The target is general stress protein CsbD from a Betaproteobacteria bacterium.

Target sequence: MKWERIEGNWSEYKLNARTRWSRLTRGDLDRIAGNRERLVGKICEAYGMSAEEAQQQLAAWRAALREVNPLR

Starting binder sequence: HLSKEEIIEIIKRIIRIIKRIIKRIESIIIRLIEILDETEEEKEESEDDEEKKEELEEIIEIIHEIQDILNEILDFFYEMLRYFKRLLAAQ

Predicted complex (target, then binder):
């Protein structure tokens, strides 16, 4: 799934992202506003992981969005 | 001795089972998020009660640990789903 689609529909993806990275609060996700780099930064901050690892999790999350239910 | 059609049907059944498992685990994670939000609100309302605040912080960490484990399990099932979908496409 292309990031532009996620960003343009962020309200629909916020809960799903939160199920994946539950340490991110609702306020965190609102401030991210679908920005990929902000999401990566918050994941790194909350989980104490490298940007490279966070990008890998993000890629896996995007792939999973296509596999089960490309979303509601 | 299984026919090609029987093999395809078995793979489709496995995929359906995996999707069901994923959906149930995601539902549990959503319920834990609801509990987490309620617990965080109670913690904010208890700023002046240090003992209560510490108790609520312990609960929050336990929920985070459970969610981390559930997400590891989900990663496994998403890999299985991807594998069997590729196997089906190869038939």
């Amino acid at each position: 799934m292309k990031w532009e689609r996620i960003e343009g529909n962020w309200s629909e993806y916020k809960l799903n992202a939160r199920t994946r990275w539950s340490r991110l609060t609702r306020g965190d996700l609102d401030r991210i506003a679908g920005n990929r780099e902000r999401l990566v930064g918050k994941i790194c901050e909350a989980y104490g992981m490298s940007a490279e690892e966070a990008q890998q999790q993000l890629a896996a999350w995007r792939a999973a969005l296509r596999e089960v239910n490309p979303l509601r | 001795h299984l026919s090609k059609e029987e093999i395809i049907e078995i793979i489709k059944r496995i995929i359906r089972i995996i999707k069901r498992i994923i959906k149930r685990i995601e539902s549990i994670i959503i319920r834990l998020i609801e509990i987490l939000d309620e617990t965080e609100e109670e913690k904010e309302e208890s700023e002046d009660d240090e003992e209560k605040k510490e108790e609520l912080e312990e609960i929050i960490e336990i929920i985070h640990e459970i969610q981390d484990i559930l997400n590891e399990i989900l990663d496994f099932f998403y890999e299985m789903l991807r594998y069997f979908k590729r196997l089906l496409a190869a038939q």

All structures and binding effects here are computed predictions, not experimental measurements.

## Step 1: Positions 30 and 67

Q: What happens when binder Ile30 goes to Val and Gln67 to Leu?

A: Predicted binding is essentially unchanged, and the starting design remains the parent. In helix 1, the shorter Val30 only grazes target Thr19, where Ile packed. In helix 2, Leu67 still rests on target Ser22 but cannot hydrogen-bond to it. Binder His64 picks up such a bond, perhaps compensating.

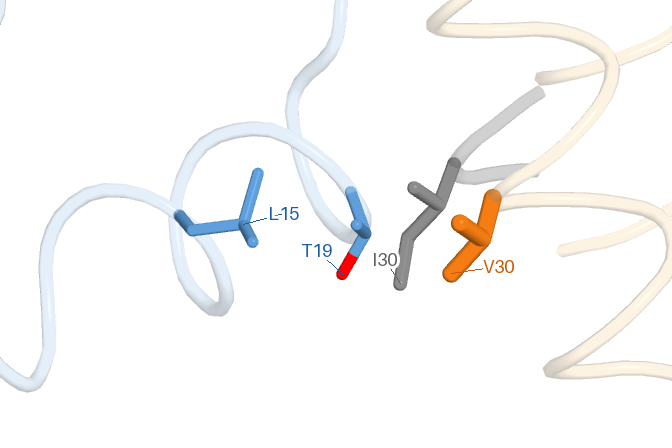
Ile30 to Val near target Leu15 and Thr19, with the old side chain gray, the new one orange and target residues blue. Each close-up shows one of several predicted models, with close polar atoms joined by dashes; the discussion ignores those that don't recur across predictions.

## Step 2: Positions 26 and 74

Q: How does the binder respond to Glu26 to Lys and Leu74 to Tyr?

A: Predicted binding is stronger, so this becomes the parent. Glu26 had no stable target contact, whereas Lys26 hydrogen-bonds to target Thr19. Position 74 makes no lasting contact either way, and binder Gln67 loses its bond to target Ser22. Lysine may suit this arginine-rich site because of that new bond, but neither substitution is tested alone.

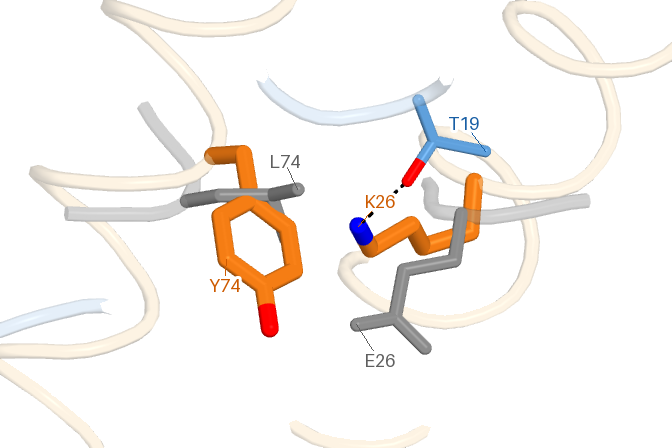
Glu26 to Lys and Leu74 to Tyr, with target Thr19.

## Step 3: Positions 71, 75 and 78

Q: What follows from Asn71 to Phe, Asp75 to Asn and Tyr78 to Met in binder helix 2?

A: Computed binding goes down sharply, and the parent stays. Phe71 packs against target Arg20 but lacks the amide that bonded to the target's Thr19 backbone. Neutral Asn75 gives up the salt bridge to Arg20, and Met78 loses Tyr's contact with target Ala64. Any of these losses could contribute.

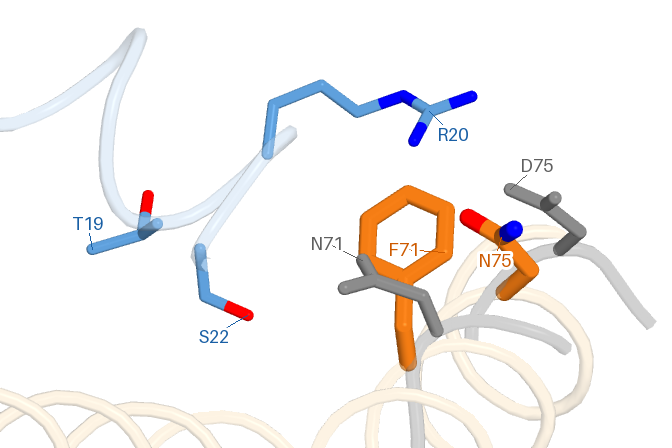
Asn71 to Phe and Asp75 to Asn, with target Thr19, Arg20 and Ser22.

## Step 4: Positions 37 and 71

Q: What is the effect of binder Asp37 to Trp and Asn71 to Trp?

A: The predicted effect is strongly negative, and no reliable complex emerges. In the parent, which is kept, Asp37 pairs with target Arg18 and Arg26, while Asn71 bonds to the target's Thr19 backbone. Bulky, uncharged rings probably fit these polar sites badly.

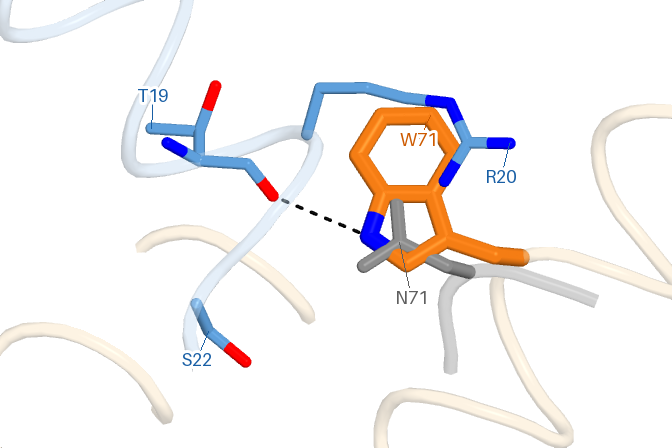
Asn71 to Trp, with target Thr19, Arg20 and Ser22.

## Step 5: Positions 26 and 61

Q: How does the binder fare with Lys26 to Leu and Glu61 to Tyr?

A: Predicted binding is about level, so neither is adopted. Leu26 trades the hydrogen bond to target Thr19 for packing against target Pro70 and Leu71. Tyr61 drops the salt bridge to target Arg23. Both old contacts appear dispensable here, perhaps offset by the new packing and by hydrogen bonds gained at binder Gln67 and Asn71.

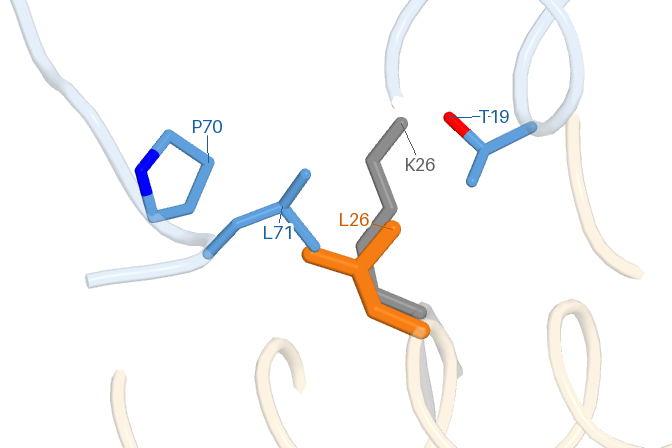
Lys26 to Leu, with target Thr19, Pro70 and Leu71.

## Step 6: Positions 33 and 61

Q: What comes of binder Ile33 to Asn and Glu61 to Ile?

A: This is a far poorer predicted binder, with an uncertain placement, and it is dropped. Ile33 lay against target Arg18 and Thr19, and Glu61 paired with target Arg23. Since step 5 tolerates losing that salt bridge, the likelier cause is putting a polar amide at a hydrophobic contact.

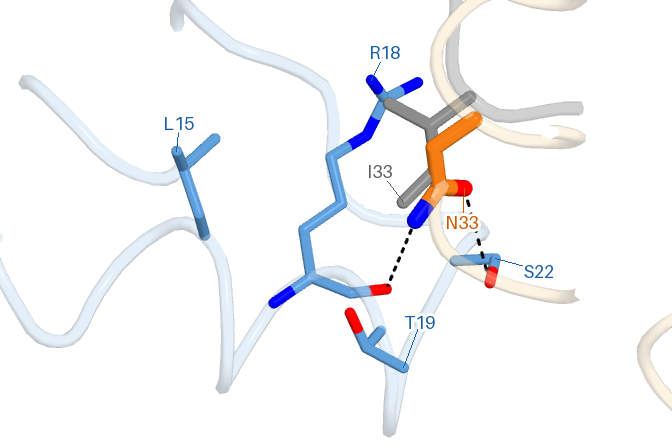
Ile33 to Asn, with target Leu15, Arg18, Thr19 and Ser22.

## Step 7: Positions 33 and 65

Q: What do Ile33 to Asp and Glu65 to Trp do in the binder?

A: Predicted binding is greatly reduced, with no dependable pose, so the parent stands. Glu65 only brushed target Arg23, which points suspicion at position 33. Although target Arg18 is close, a short carboxylate probably cannot replace Ile's nonpolar surface.

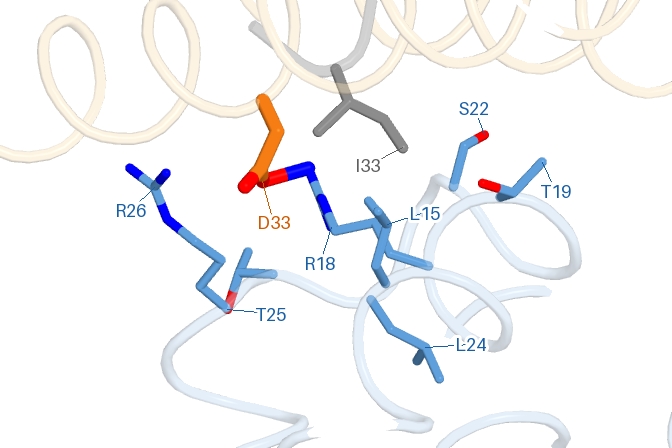
Ile33 to Asp, with target residues including Leu15, Arg18, Thr19 and Arg26.

## Step 8: Positions 33 and 61

Q: And if binder Ile33 goes to Glu and Glu61 to Lys?

A: Computed binding goes down steeply, the complex is unresolved, and both are discarded. Glu33 brings charge to the spot where Ile packed against target Arg18 and Thr19. Lys61 may also repel target Arg23, the former partner of Glu61.

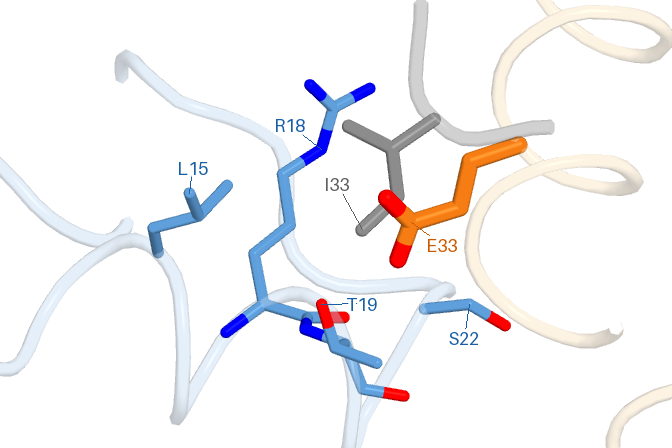
Ile33 to Glu, with target Leu15, Arg18, Thr19 and Ser22.

## Step 9: Positions 4 and 37

Q: What results from Lys4 to Arg and Asp37 to Glu in binder helix 1?

A: The predicted effect is neutral, and the parent is retained. Position 4 has no steady contact before or after. Glu37 preserves the salt bridges to target Arg18 and Arg26, suggesting that either acid serves. Binder Leu36 and Glu40 also engage Arg18, without evident benefit.

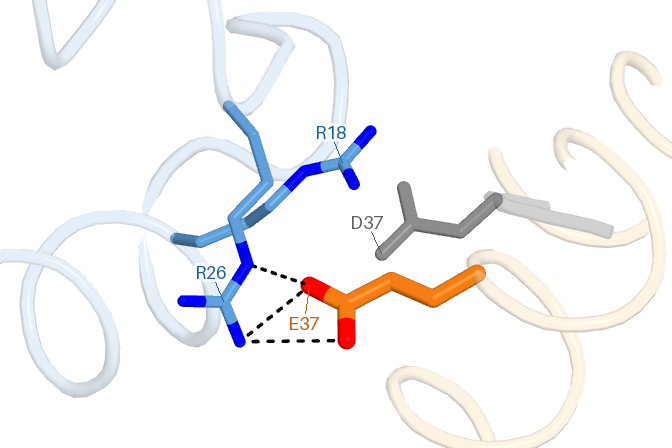
Asp37 to Glu, with target Arg18 and Arg26.

## Step 10: Positions 26 and 33

Q: Where do binder Lys26 to Gln and Ile33 to Val lead?

A: Predicted binding is weaker, and the pair is set aside. Val33 keeps Ile's packing against target Arg18 and Thr19. Gln26 loses the bond to Thr19 and merely skims target Leu71 and Arg72. Unlike Leu in step 5, it gains little packing in exchange, which may explain the decline.

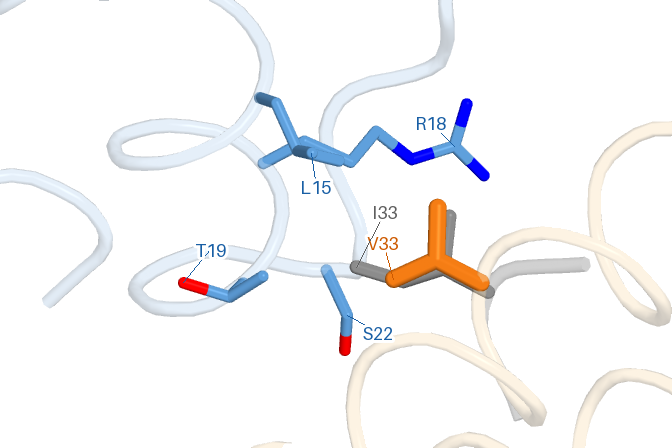
Ile33 to Val, with target Leu15, Arg18, Thr19 and Ser22.

## Step 11: Positions 64, 68 and 71

Q: What happens with His64 to Gln, Asp68 to Leu and Asn71 to Gln in binder helix 2?

A: The variant is a much poorer predicted binder and is not kept. Target Arg23 loses the packing of His64 and its salt bridges to binder Asp68 and Glu61. The longer Gln71 still touches target Arg20 but misses the Thr19 backbone. Leaving Arg23 without acidic partners is plausibly part of the cost.

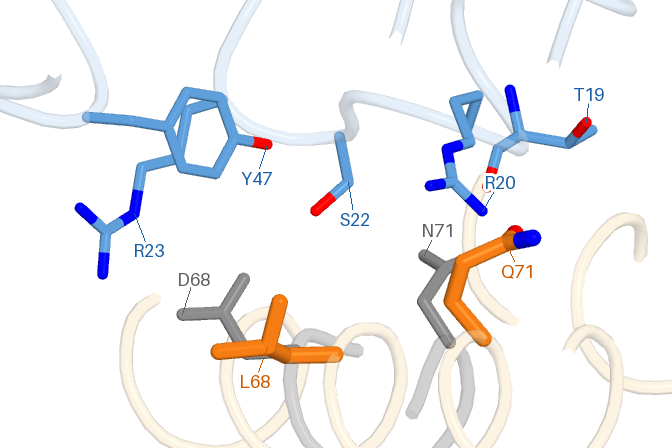
Asn71 to Gln and Asp68 to Leu, with target Thr19, Arg20, Ser22, Arg23 and Tyr47.

## Step 12: Positions 26, 61 and 71

Q: What about binder Lys26 to Asn, Glu61 to Gln and Asn71 to Asp?

A: Predicted binding is far weaker, with no trustworthy pose, and the parent carries on. All the replaced residues made polar contacts: Lys26 and Asn71 with target Thr19, Glu61 with target Arg23. Asp matches Asn in size but cannot donate a hydrogen bond to a backbone carbonyl, which may matter here.

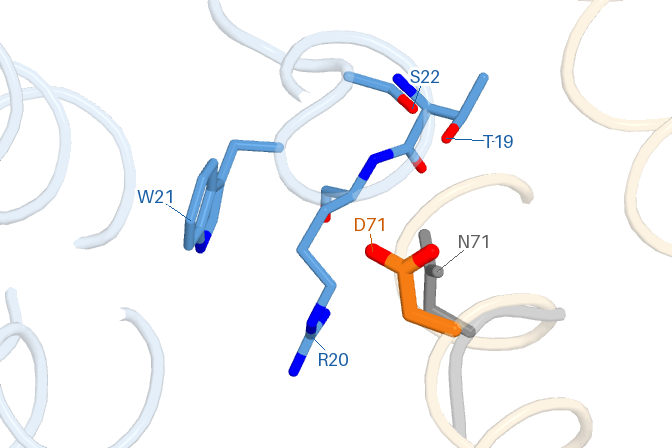
Asn71 to Asp, laid onto the parent's pose, with target Thr19, Arg20, Trp21 and Ser22.

## Step 13: Positions 29, 37 and 78

Q: How do Ile29 to Gln, Asp37 to Glu and Tyr78 to Val affect the binder?

A: Predicted binding is greatly improved, making this the new parent. Gln29 packs against target Thr19 as Ile did and adds a hydrogen bond to its backbone. Glu37 keeps its bridges to target Arg18 and Arg26. Val78 holds Tyr's contact with target Ala64 and also meets Glu67. Binder Ile22 and Ile30 now reach target Val68 and Leu15, respectively. Glu37 brought no gain in step 9, so the other substitutions seem likelier contributors.

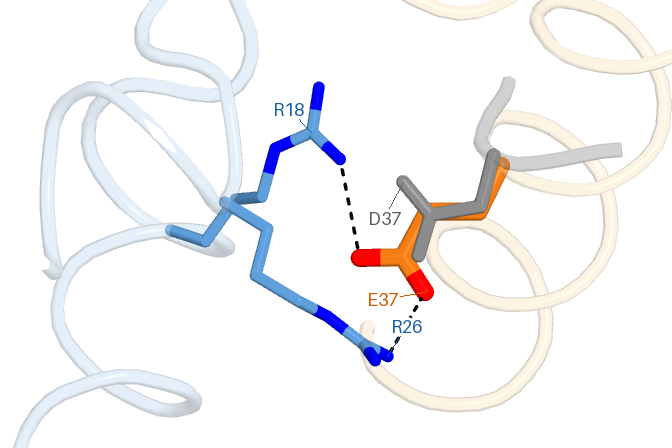
Asp37 to Glu, with target Arg18 and Arg26.

## Step 14: Positions 11 and 33

Q: What follows from Ile11 to Leu and Ile33 to Val in binder helix 1?

A: Computed binding holds steady, and the parent remains. Position 11 makes no stable contact with either residue. Val33, like Ile, sits against target Leu15, Arg18 and Thr19, so a smaller branched hydrophobe appears sufficient. This supports suspecting Gln26 in step 10.

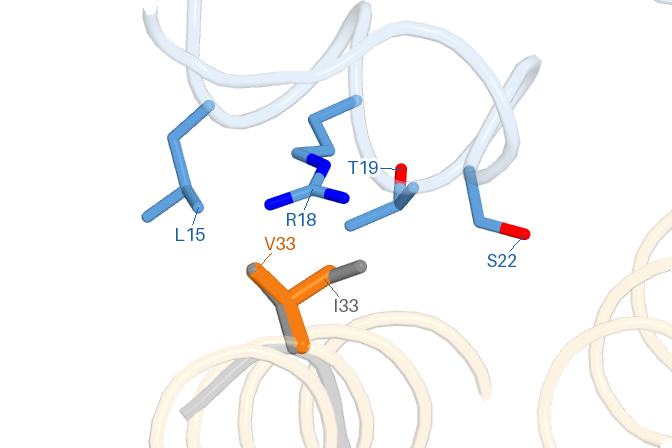
Ile33 to Val, with target Leu15, Arg18, Thr19 and Ser22.

## Step 15: Positions 23 and 67

Q: What is the result of binder Lys23 to His and Gln67 to Leu?

A: Predicted binding is about the same, so neither carries forward. His23 grazes target Val68, where Lys had no firm contact, and Leu67 loosens Gln's packing on target Ser22. Binder Gln29 loses its backbone bond and Asp68 its salt bridge. The contacts do not explain why this costs so little.

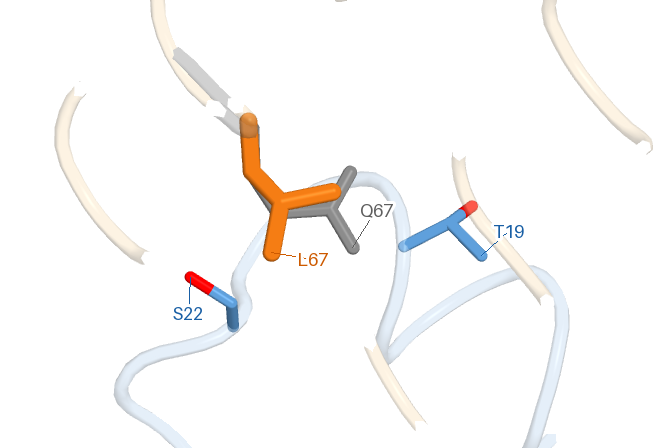
Gln67 to Leu, with target Thr19 and Ser22.

## Step 16: Positions 2, 19 and 29

Q: How does the binder do with Leu2 to Pro, Lys19 to Leu and Gln29 to Met?

A: The predicted effect is negative, and the parent is kept. Positions 2 and 19 have no regular target contact. Met29 packs against target Thr19 but loses the backbone bond, while binder Glu61 and Val78 part from target Arg23 and Glu67, respectively. Step 15 tolerates losing that bond, so it is unlikely to be the whole explanation.

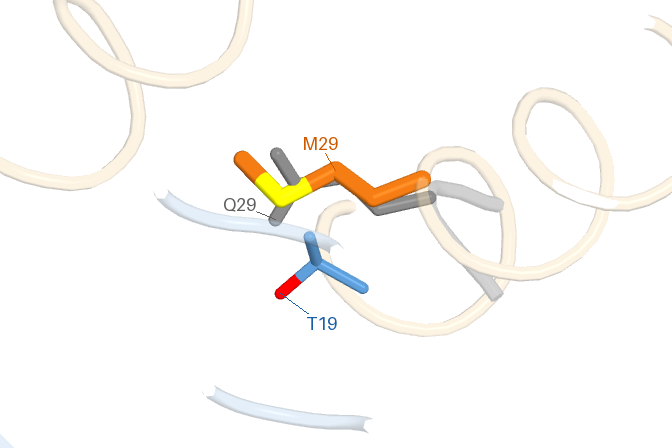
Gln29 to Met, with target Thr19.

## Step 17: Positions 16, 23 and 67

Q: What if binder Arg16 to Tyr joins Lys23 to His and Gln67 to Leu?

A: Predicted binding is again effectively unchanged, leaving the parent in place. Tyr16, like Arg, finds no steady partner. His23 and Leu67 only brush target Val68 and Ser22, respectively, and the losses of step 15 recur. Position 16 seems to matter little.

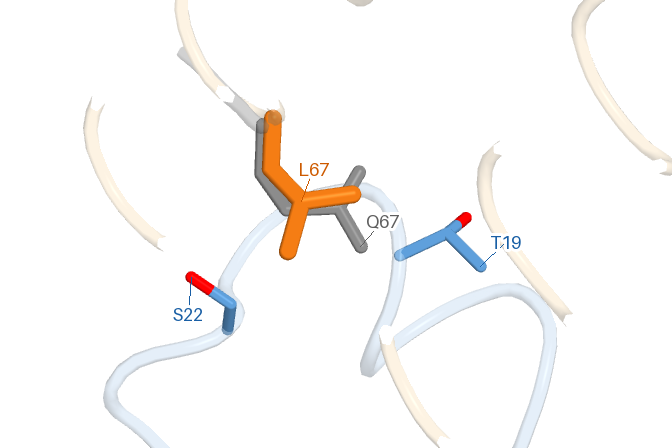
Gln67 to Leu, with target Thr19 and Ser22.

## The resulting design

The best design comes from step 13 and is a far better predicted binder than the start. It carries Glu26 to Lys, Ile29 to Gln, Asp37 to Glu, Leu74 to Tyr and Tyr78 to Val.

Final binder sequence: HLSKEEIIEIIKRIIRIIKRIIKRIKSIQIRLIEILEETEEEKEESEDDEEKKEELEEIIEIIHEIQDILNEIYDFFVEMLRYFKRLLAAQ

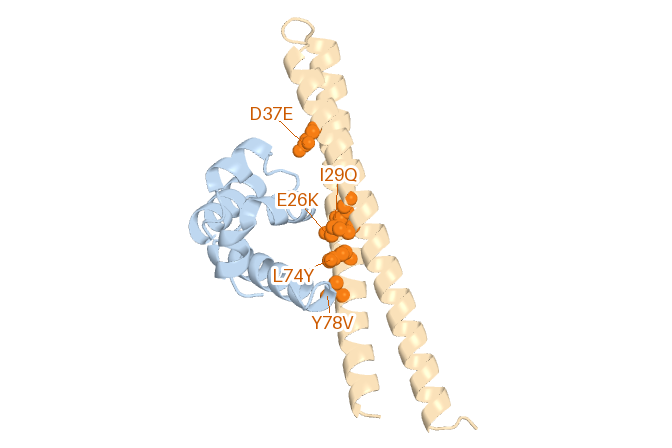
The final complex, with the target pale blue, the binder pale orange and side chains that differ from the start as orange spheres.

The predictions favor a binder that surrounds target Thr19 and offers acids to the neighboring arginines. In binder helix 1, that means Ile or Val at 33 against target Leu15, Arg18 and Thr19, with Lys26 and Gln29 hydrogen-bonding to Thr19. Asp or Glu at 37 pairs with target Arg18 and Arg26.

In binder helix 2, they favor Asn71 at the target's Thr19 backbone, Asp75 at target Arg20, and His64 and Asp68 at target Arg23. Val78 lies against target Ala64 and Glu67, while position 67 accepts Gln or Leu.

They disfavor polar or charged residues at binder position 33, replacing Asn71, and stripping several acidic partners from the target's arginines. Because every step combines substitutions, these individual preferences remain inferences.